# Varying an antibody Fv against a Desulfurella copper chaperone

The target is a copper chaperone from Desulfurella.

Target sequence: MRVYVSGMSCQHCKIAVEKAFLAIEGVESVNVNLEDAYADVILKSKVEDKKFSDALVDTAYEVVKIEK

Starting Fv, with VH and VL each numbered sequentially: VH: QVQLVQSGAEVKKPGASVKVSCKASGYSIANSVIHWVRQAPGQGLEWMGYIDARVGIAKYHQNFKDRVTMTRDTSISTAYMELSRLRSDDTAVYYCARPDPDNPDLDAFAYWGQGTTVTVSS VL: DIVMSQSPSSLSASVGDRVTITCKSSQSLDFEELGGPLLAWYQQKPGKSPKLLIYWASTRLSGVPDRFSGSGSGTDFTLTISSLQPEDFATYYCQQSLSLYTFGQGTKLEIK

Structure prediction before any mutation:
């Protein structure tokens, strides 16, 4: 699945988002593409879309849309 | 050479709105996050929010959330900040700023516009 | 918001002096996966835009003189100017970028 995220301008942003999404139960791997502003997410079990938005609460980053 | 060139000074009355532009040259804004920072006379720097030009989505500091709109037009490499319901304490210099596009490790504002003075007086 | 507190608020010094400006954050700015804490220093002269000097607490931007140095980790950071020059009289701001963006209130460095 591909999660579009606003606010990622640098390497620390990429690492922060990857960590936040990896901490979600059922997420296997996360790879952020900074240039195109998305995270590619591989799941090992079903995860509700809201979990990704919740993971970024109180951060500079926001989920824009999710493509499956 | 990255340059951020802002629109000219504005004088407004309380209750009006102001829209400041920030035009980028040397690098396109299409792949960037443009920040807005203001400074009241004799005061420090206050981060207002950003517009992510890649996705067209902004995030605002809580203090401005209900009065500010940040947008962009990638076709002319320009970001905008509009502040509504102006009060006298909105009198400030408004800056656009961005990280260095060639240094992804730098999460600080390497490039700043020249600033736009907005004066709100009756 | 992460609160950034600078001290002193103002400072008088002479050309050739060594000065130190401190910045404290309400939370640790450490980010171990990178080359330093998410803390930057800016210089601003009257009527001018801020100029970035240092990022990651201690990494000088290209073209910034070596008399400017930054240090610190966790919540405590310093900017040191080892031998003041006439052009260094300005206001200095720290900034965190770990959670949103917050500036310190500034330190005005004046000629004595």
């Amino acid at each position: 699945m591909r999660v579009y995220v606003s606010g990622m301008s640098c390497q620390h942003c990429k690492i922060a988002v990857e960590k936040a999404f990896l901490a979600i139960e059922g997420v296997e791997s996360v790879n952020v593409n900074l240039e195109d502003a998305y995270a590619d997410v591989i799941l090992k079990s079903k995860v509700e879309d809201k979990k990704f938005s919740d993971a970024l609460v109180d951060t500079a980053y926001e989920v824009v849309k999710i493509e499956k | 050479q990255v340059q951020l060139v802002q629109s000219g000074a504005e004088v407004k009355k309380p209750g009006a709105s102001v829209k400041v532009s920030c035009k980028a040259s040397g690098y396109s804004i299409a792949n960037s996050v443009i920040h807005w920072v203001r400074q009241a006379p004799g005061q420090g720097l206050e981060w207002m929010g950003y517009i992510d030009a890649r996705v067209g989505i902004a995030k605002y500091h809580q203090n401005f959330k209900d009065r500010v709109t940040m947008t962009r037009d990638t076709s002319i490499s320009t970001a905008y900040m509009e502040l509504s319901r102006l009060r006298s304490d909105d009198t400030a210099v408004y800056y656009c700023a961005r990280p260095d596009p060639d240094n992804p490790d730098l999460d600080a504002f390497a490039y700043w516009g020249q600033g736009t003075t907005v004066t709100v007086s009756s | 918001d992460i609160v950034m507190s600078q001290s002193p608020s103002s400072l008088s010094a002479s050309v050739g002096d060594r000065v130190t400006i401190t910045c404290k954050s309400s939370q640790s700015l450490d980010f171990e996966e990178l080359g330093g804490p998410l803390l930057a220093w800016y210089q601003q002269k009257p009527g001018k835009s801020p100029k970035l000097l240092i990022y990651w607490a201690s990494t000088r931007l290209s073209g910034v003189p070596d008399r400017f140095s930054g240090s610190g980790s966790g919540t405590d950071f310093t900017l040191t100017i080892s031998s003041l020059q006439p052009e260094d009289f300005a206001t200095y701001y720290c900034q965190q970028s770990l959670s949103l963006y917050t500036f310190g209130q500034g330190t005005k460095l004046e000629i004595k």

Every structure and binding outcome here is computed, not measured.

## Around the target's H12 and S6

The first variant carries VL L38D, replacing a CDR-L1 leucine that rests against the target's H12. In the complex, this is predicted to be an affinity-reducing change, so the starting design remains the parent, the best design so far. No reliable binding pose emerges, but a likely explanation is the cost of burying a charge where a nonpolar side chain sat.

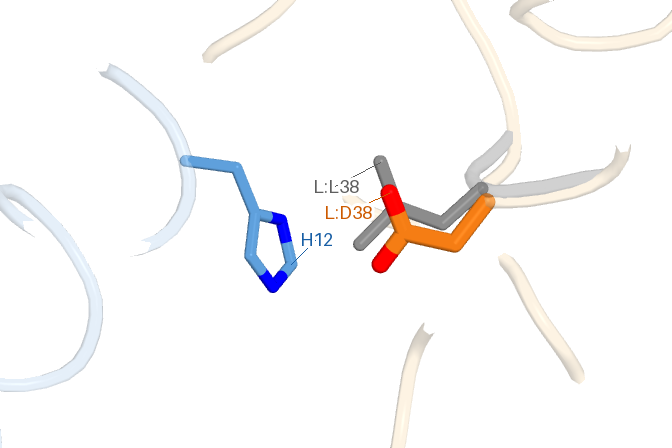
VL L38D beside target H12, with the old side chain in gray, the new one in orange and the target in blue. Throughout, dashed lines are the polar contacts of just the one model drawn; the text counts only contacts that most of the models share.

VH D52E lengthens a CDR-H2 aspartate that touches target S6 and hydrogen-bonds to the backbone of target G7. Introduced into the parent, it severely impairs predicted binding. The variant cannot be placed on the target with confidence. Since the charge is unchanged, the trouble is probably reach: an extra methylene may push the carboxylate past its partner.

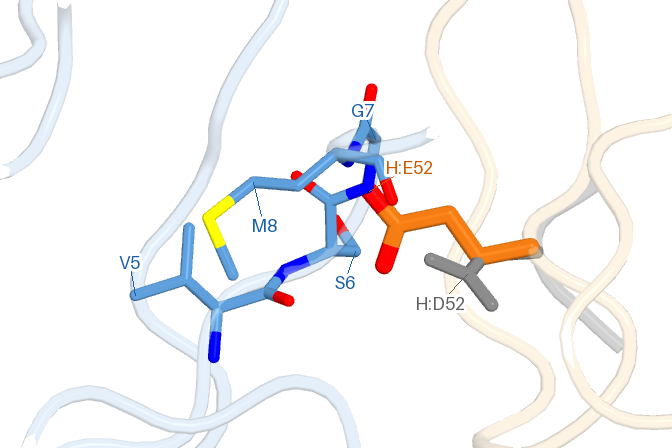
VH D52E laid onto the parent's pose, with target V5, S6, G7 and M8.

VL L98S replaces a CDR-L3 leucine that only grazes target H12. The computed verdict is neutral, and the parent stays. The serine has no lasting target contact, VL F31 loses touch with target A16, and VL S97 loses its backbone hydrogen bond to target H12. Those losses appear tolerable here.

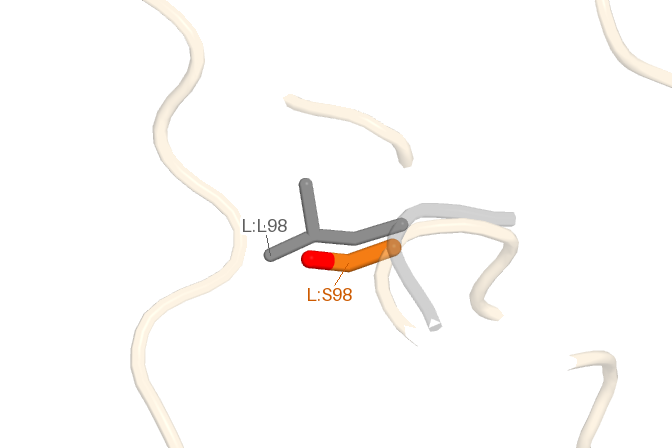
VL L98S, with no target residue near enough to draw.

The next variant pairs VH K59S with VL L34Y. The lysine forms a salt bridge with target E62, hydrogen-bonds to the backbone of target T59 and touches target A60, while the leucine lies against the target's Q11, H12 and I15. In this variant, the modelled interaction is greatly weakened, and no dependable pose is found. Losing the charge pair or crowding the target's helix with a tyrosine could each be responsible, and their effects cannot be separated.

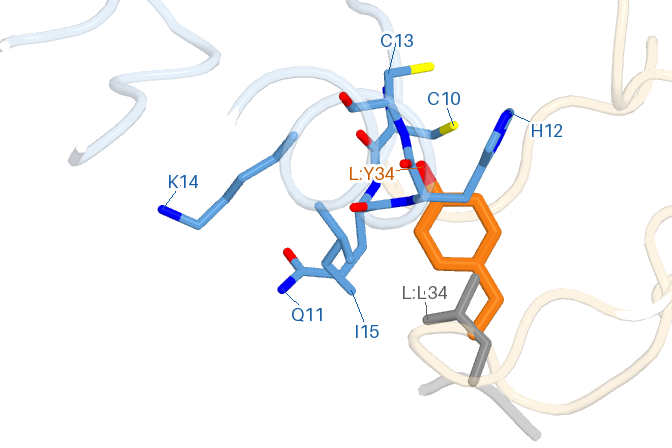
VL L34Y laid onto the parent's pose, with target residues C10 through I15.

## The target's strands and the C10 loop

VH I57H changes a CDR-H2 isoleucine that sits against the target's strand residues S6 and V64. The thing to know about this substitution is that it greatly strengthens the predicted interaction, and the variant becomes the parent. Histidine keeps both contacts while also touching and hydrogen-bonding to target E62, though VL L34 slips off target I15. The ring probably suits this partly polar surface because it can both pack and donate a hydrogen bond to a carboxylate.

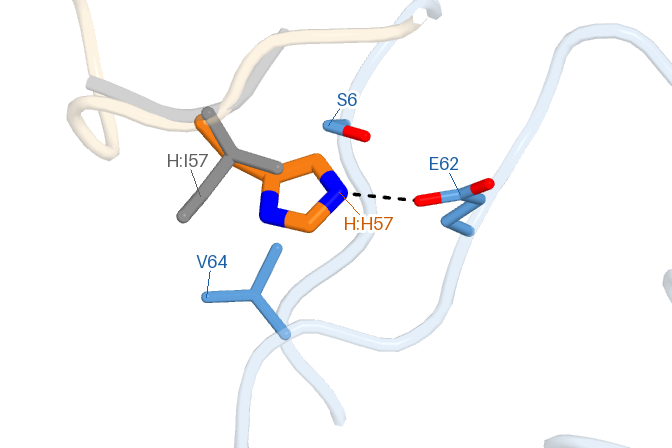
VH I57H with target S6, E62 and V64.

VH D107N removes the charge from a CDR-H3 aspartate that contacts the target's C10 and H12 and hydrogen-bonds to the latter. The prediction reads affinity-neutral, so the aspartate stays. Asparagine keeps only the contact with target C10, suggesting that neither the charge nor that hydrogen bond is essential.

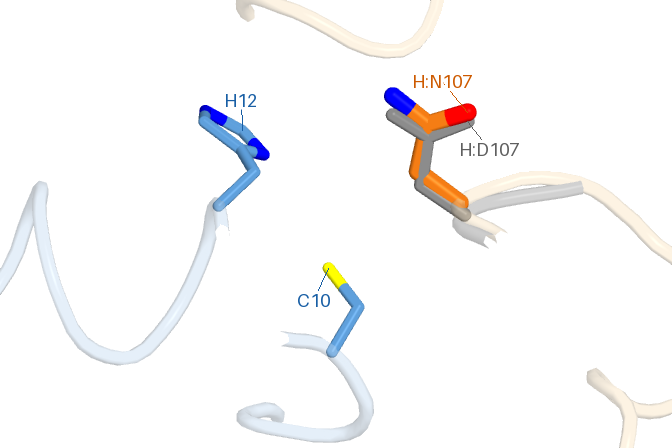
VH D107N with target C10 and H12.

VL G36V adds a side chain at a CDR-L1 position with no persistent target contact. For the bound Fv, this is modelled as an affinity-enhancing change, and it is carried forward. The valine has no persistent contact either, but nearby VL L34 regains target I15. Replacing a flexible glycine may steady the loop against the helix.

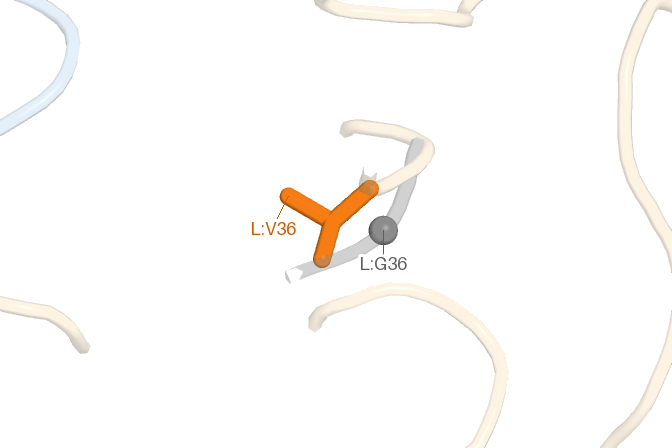
VL G36V, with no target residue within drawing range.

VH A108G trims a CDR-H3 alanine that has no stable contact with the target. In this binder, it has essentially no effect on predicted binding and is not kept. The glycine also stays clear, while VH P99 settles against target S9, apparently to little net benefit.

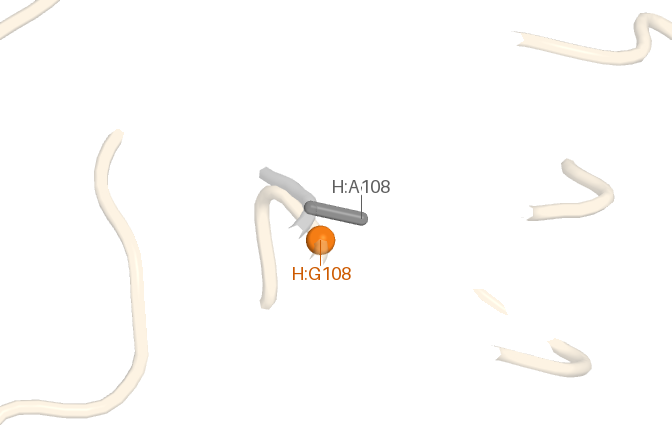
VH A108G, with no target residue close enough to show.

VH Y50E replaces a CDR-H2 tyrosine that lies over the target's S6 and G7, hydrogen-bonding to that serine's side chain and to the target backbone at S6, G7 and A60. The computed verdict is a heavy loss. Glutamate merely brushes the target's G7 and A60, and VH K59 no longer packs against target E62. The lost ring and hydrogen bonds are the likely cause, perhaps compounded by placing a negative charge near target E62.

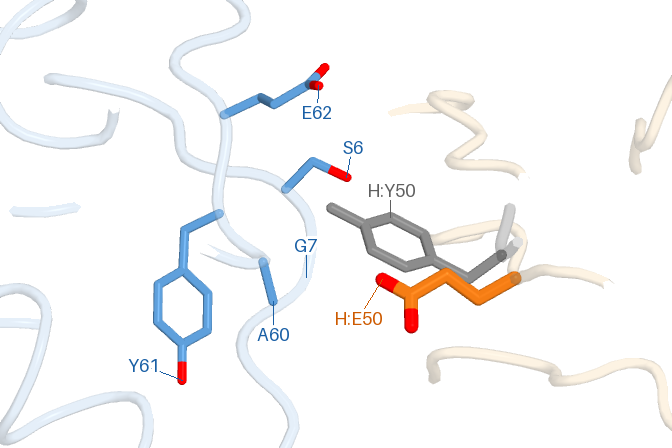
VH Y50E with target S6, G7, A60, Y61 and E62.

## The rim of the interface and CDR-H3

VH N31Y and VL L38N come together. The CDR-H1 asparagine just reaches target E35, and the leucine rests on target H12. With both substitutions, the predicted interaction is sharply weakened. The new tyrosine packs against target E35 and the new asparagine touches and hydrogen-bonds to target H12, but packing is lost between VH D107 and target H12 and between VL L34 and target Q11. A preference for nonpolar residues at VL 38 would fit both this result and VL L38D, although the tyrosine may share the blame.

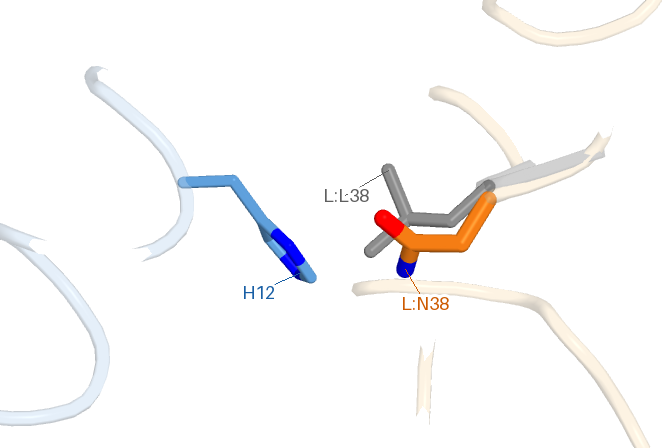
VL L38N with target H12.

VL S99G removes a CDR-L3 side chain that skims target D58. What matters here is that the modelled interaction is left much as it was, so the parent stands. Glycine makes no lasting contact, and VL L34 lets go of target Q11. Neither contact seems to contribute much.

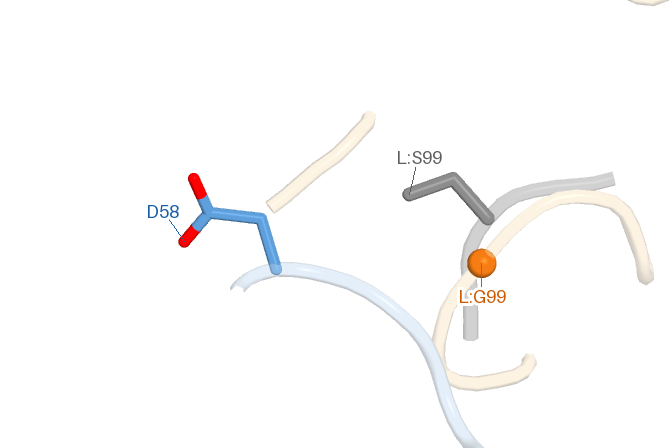
VL S99G with target D58.

VH G56D and VH L106V alter a CDR-H2 glycine with no steady partner on the target and a CDR-H3 leucine that lightly touches target C10. The prediction for the pair is affinity-enhancing, and both enter the parent. Neither new residue holds a target contact, but VH P104 now packs against target C10. A small adjustment of CDR-H3 could explain the gain, though neither substitution can be credited alone.

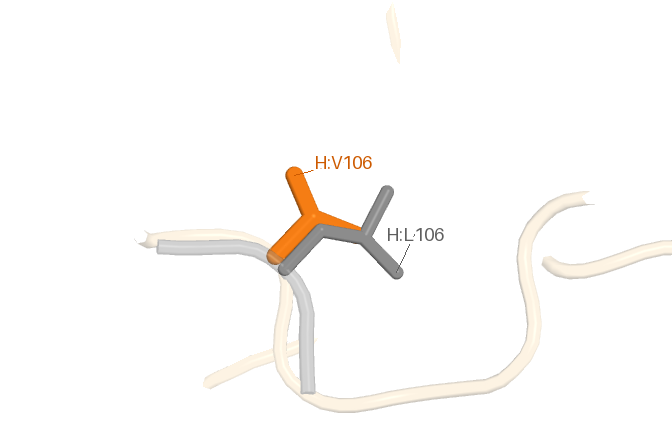
VH L106V, with no target residue near enough to draw.

VH P99D replaces a CDR-H3 proline in glancing contact with target S9. In the complex, it is computed to be an affinity-neutral change and is not adopted. The aspartate hydrogen-bonds to target S9, but that bond may only repay the cost of stripping water from a carboxylate.

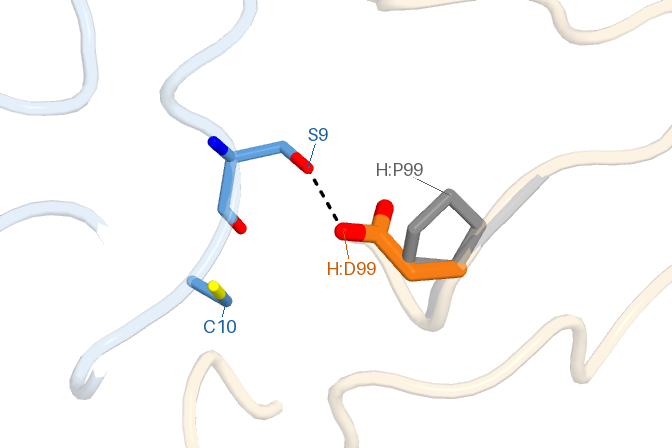
VH P99D with target S9 and C10.

VH I29L and VL S97T are both conservative. The CDR-H1 isoleucine has no stable target contact, and the CDR-L3 serine hydrogen-bonds to target H12 through its own backbone. Introduced together, they have no appreciable effect on predicted binding, and neither is kept. The leucine stays off the target and the threonine preserves the bond, as one might expect of a main-chain interaction.

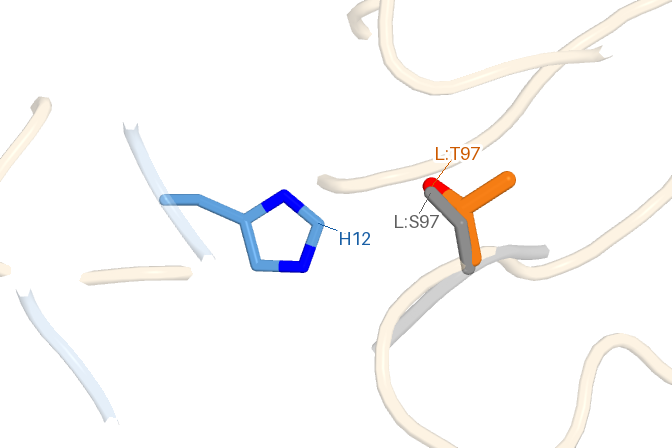
VL S97T with target H12.

VL S99R puts a long, positive side chain in place of the serine that skims target D58. The modelled verdict is neutral, leaving the parent unchanged. Arginine lies against target D58 and hydrogen-bonds to its backbone, without forming a salt bridge. With glycine, serine and arginine faring alike, this position seems to matter little.

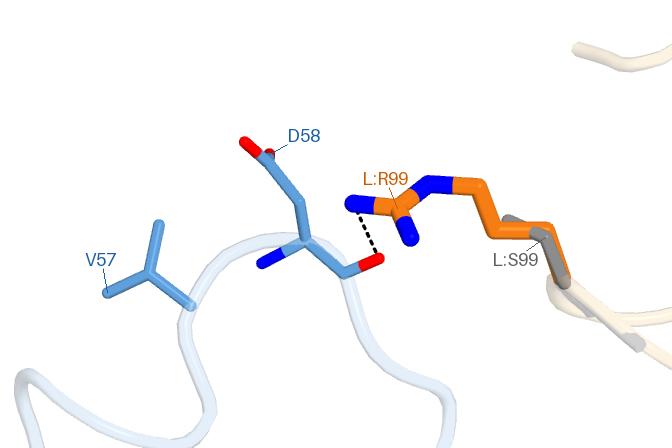
VL S99R with target V57 and D58.

VH V106I enlarges the parent's valine, which has no lasting contact with the target. The predicted interaction is preserved, and valine stays. Isoleucine only grazes target C10, probably too lightly to matter.

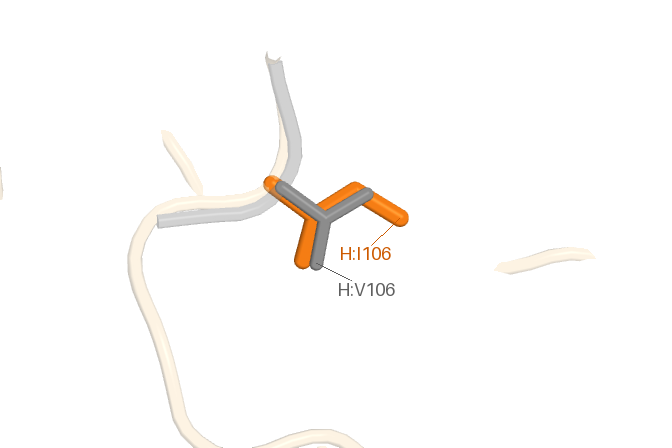
VH V106I, with no target residue close enough to show.

## CDR-L1 on the target's helix

VL F31A removes an aromatic ring that spans the target's H12, I15 and A16. The point to take from this substitution is that it weakens the predicted interaction, so it is dropped. Alanine reaches only target H12. VH P104 also loses target C10, and VH D107 loses its packing and hydrogen bond with target H12. A new salt bridge from VL E32 to target K19 apparently cannot make up for these losses.

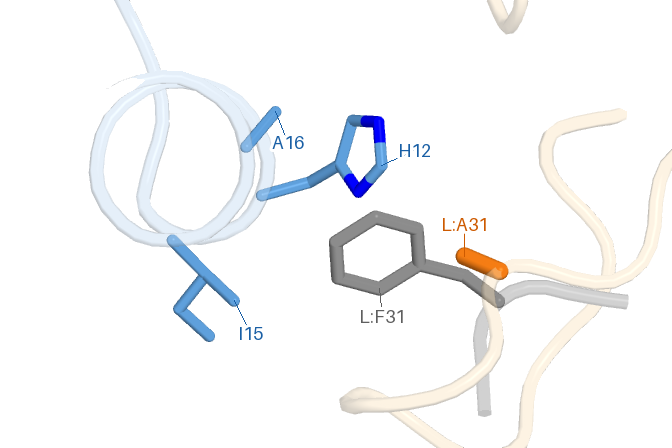
VL F31A with target H12, I15 and A16.

## The interface as a whole

The best design carries VH G56D, VH I57H, VH L106V and VL G36V. It is predicted to bind far better than the starting Fv, and its interface is modelled with confidence.

Its sequence: VH: QVQLVQSGAEVKKPGASVKVSCKASGYSIANSVIHWVRQAPGQGLEWMGYIDARVDHAKYHQNFKDRVTMTRDTSISTAYMELSRLRSDDTAVYYCARPDPDNPDVDAFAYWGQGTTVTVSS VL: DIVMSQSPSSLSASVGDRVTITCKSSQSLDFEELGVPLLAWYQQKPGKSPKLLIYWASTRLSGVPDRFSGSGSGTDFTLTISSLQPEDFATYYCQQSLSLYTFGQGTKLEIK

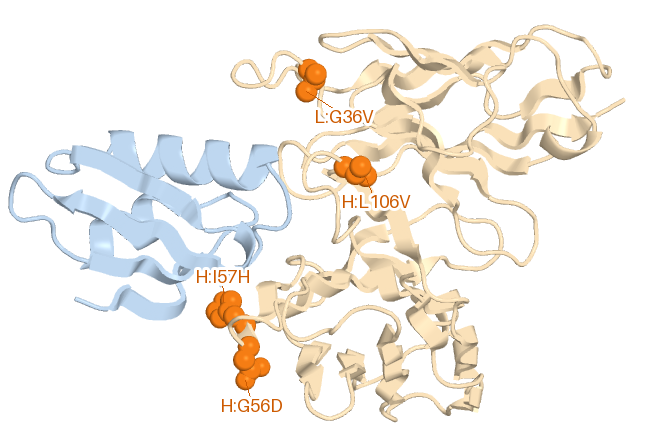
The whole final complex, with the target in pale blue, the binder in pale orange and the side chains that differ from the start as orange spheres.

On the target's strands and adjoining loops, the predictions favor a closely fitted CDR-H2: tyrosine at VH 50, the short aspartate at VH 52, and histidine at VH 57 to combine packing with a hydrogen bond to target E62. Lysine at VH 59 looks worth keeping, though it is only changed alongside VL L34.

On the helix carrying target H12 and I15, they favor nonpolar cover from CDR-L1, with phenylalanine at VL 31, leucine at VL 38 and, less certainly, leucine at VL 34. Just off the contact surface, they favor valine at VL 36 and the pairing of VH D56 with VH V106.

The changes to avoid, by these predictions, are an acidic residue at VH 50 or VL 38, a longer acid at VH 52 and a small side chain at VL 31. Extra hydrogen bonds from VH 99 or VL 99 bring no computed advantage, so the priority is to preserve the fit of CDR-H2 and the nonpolar face of CDR-L1.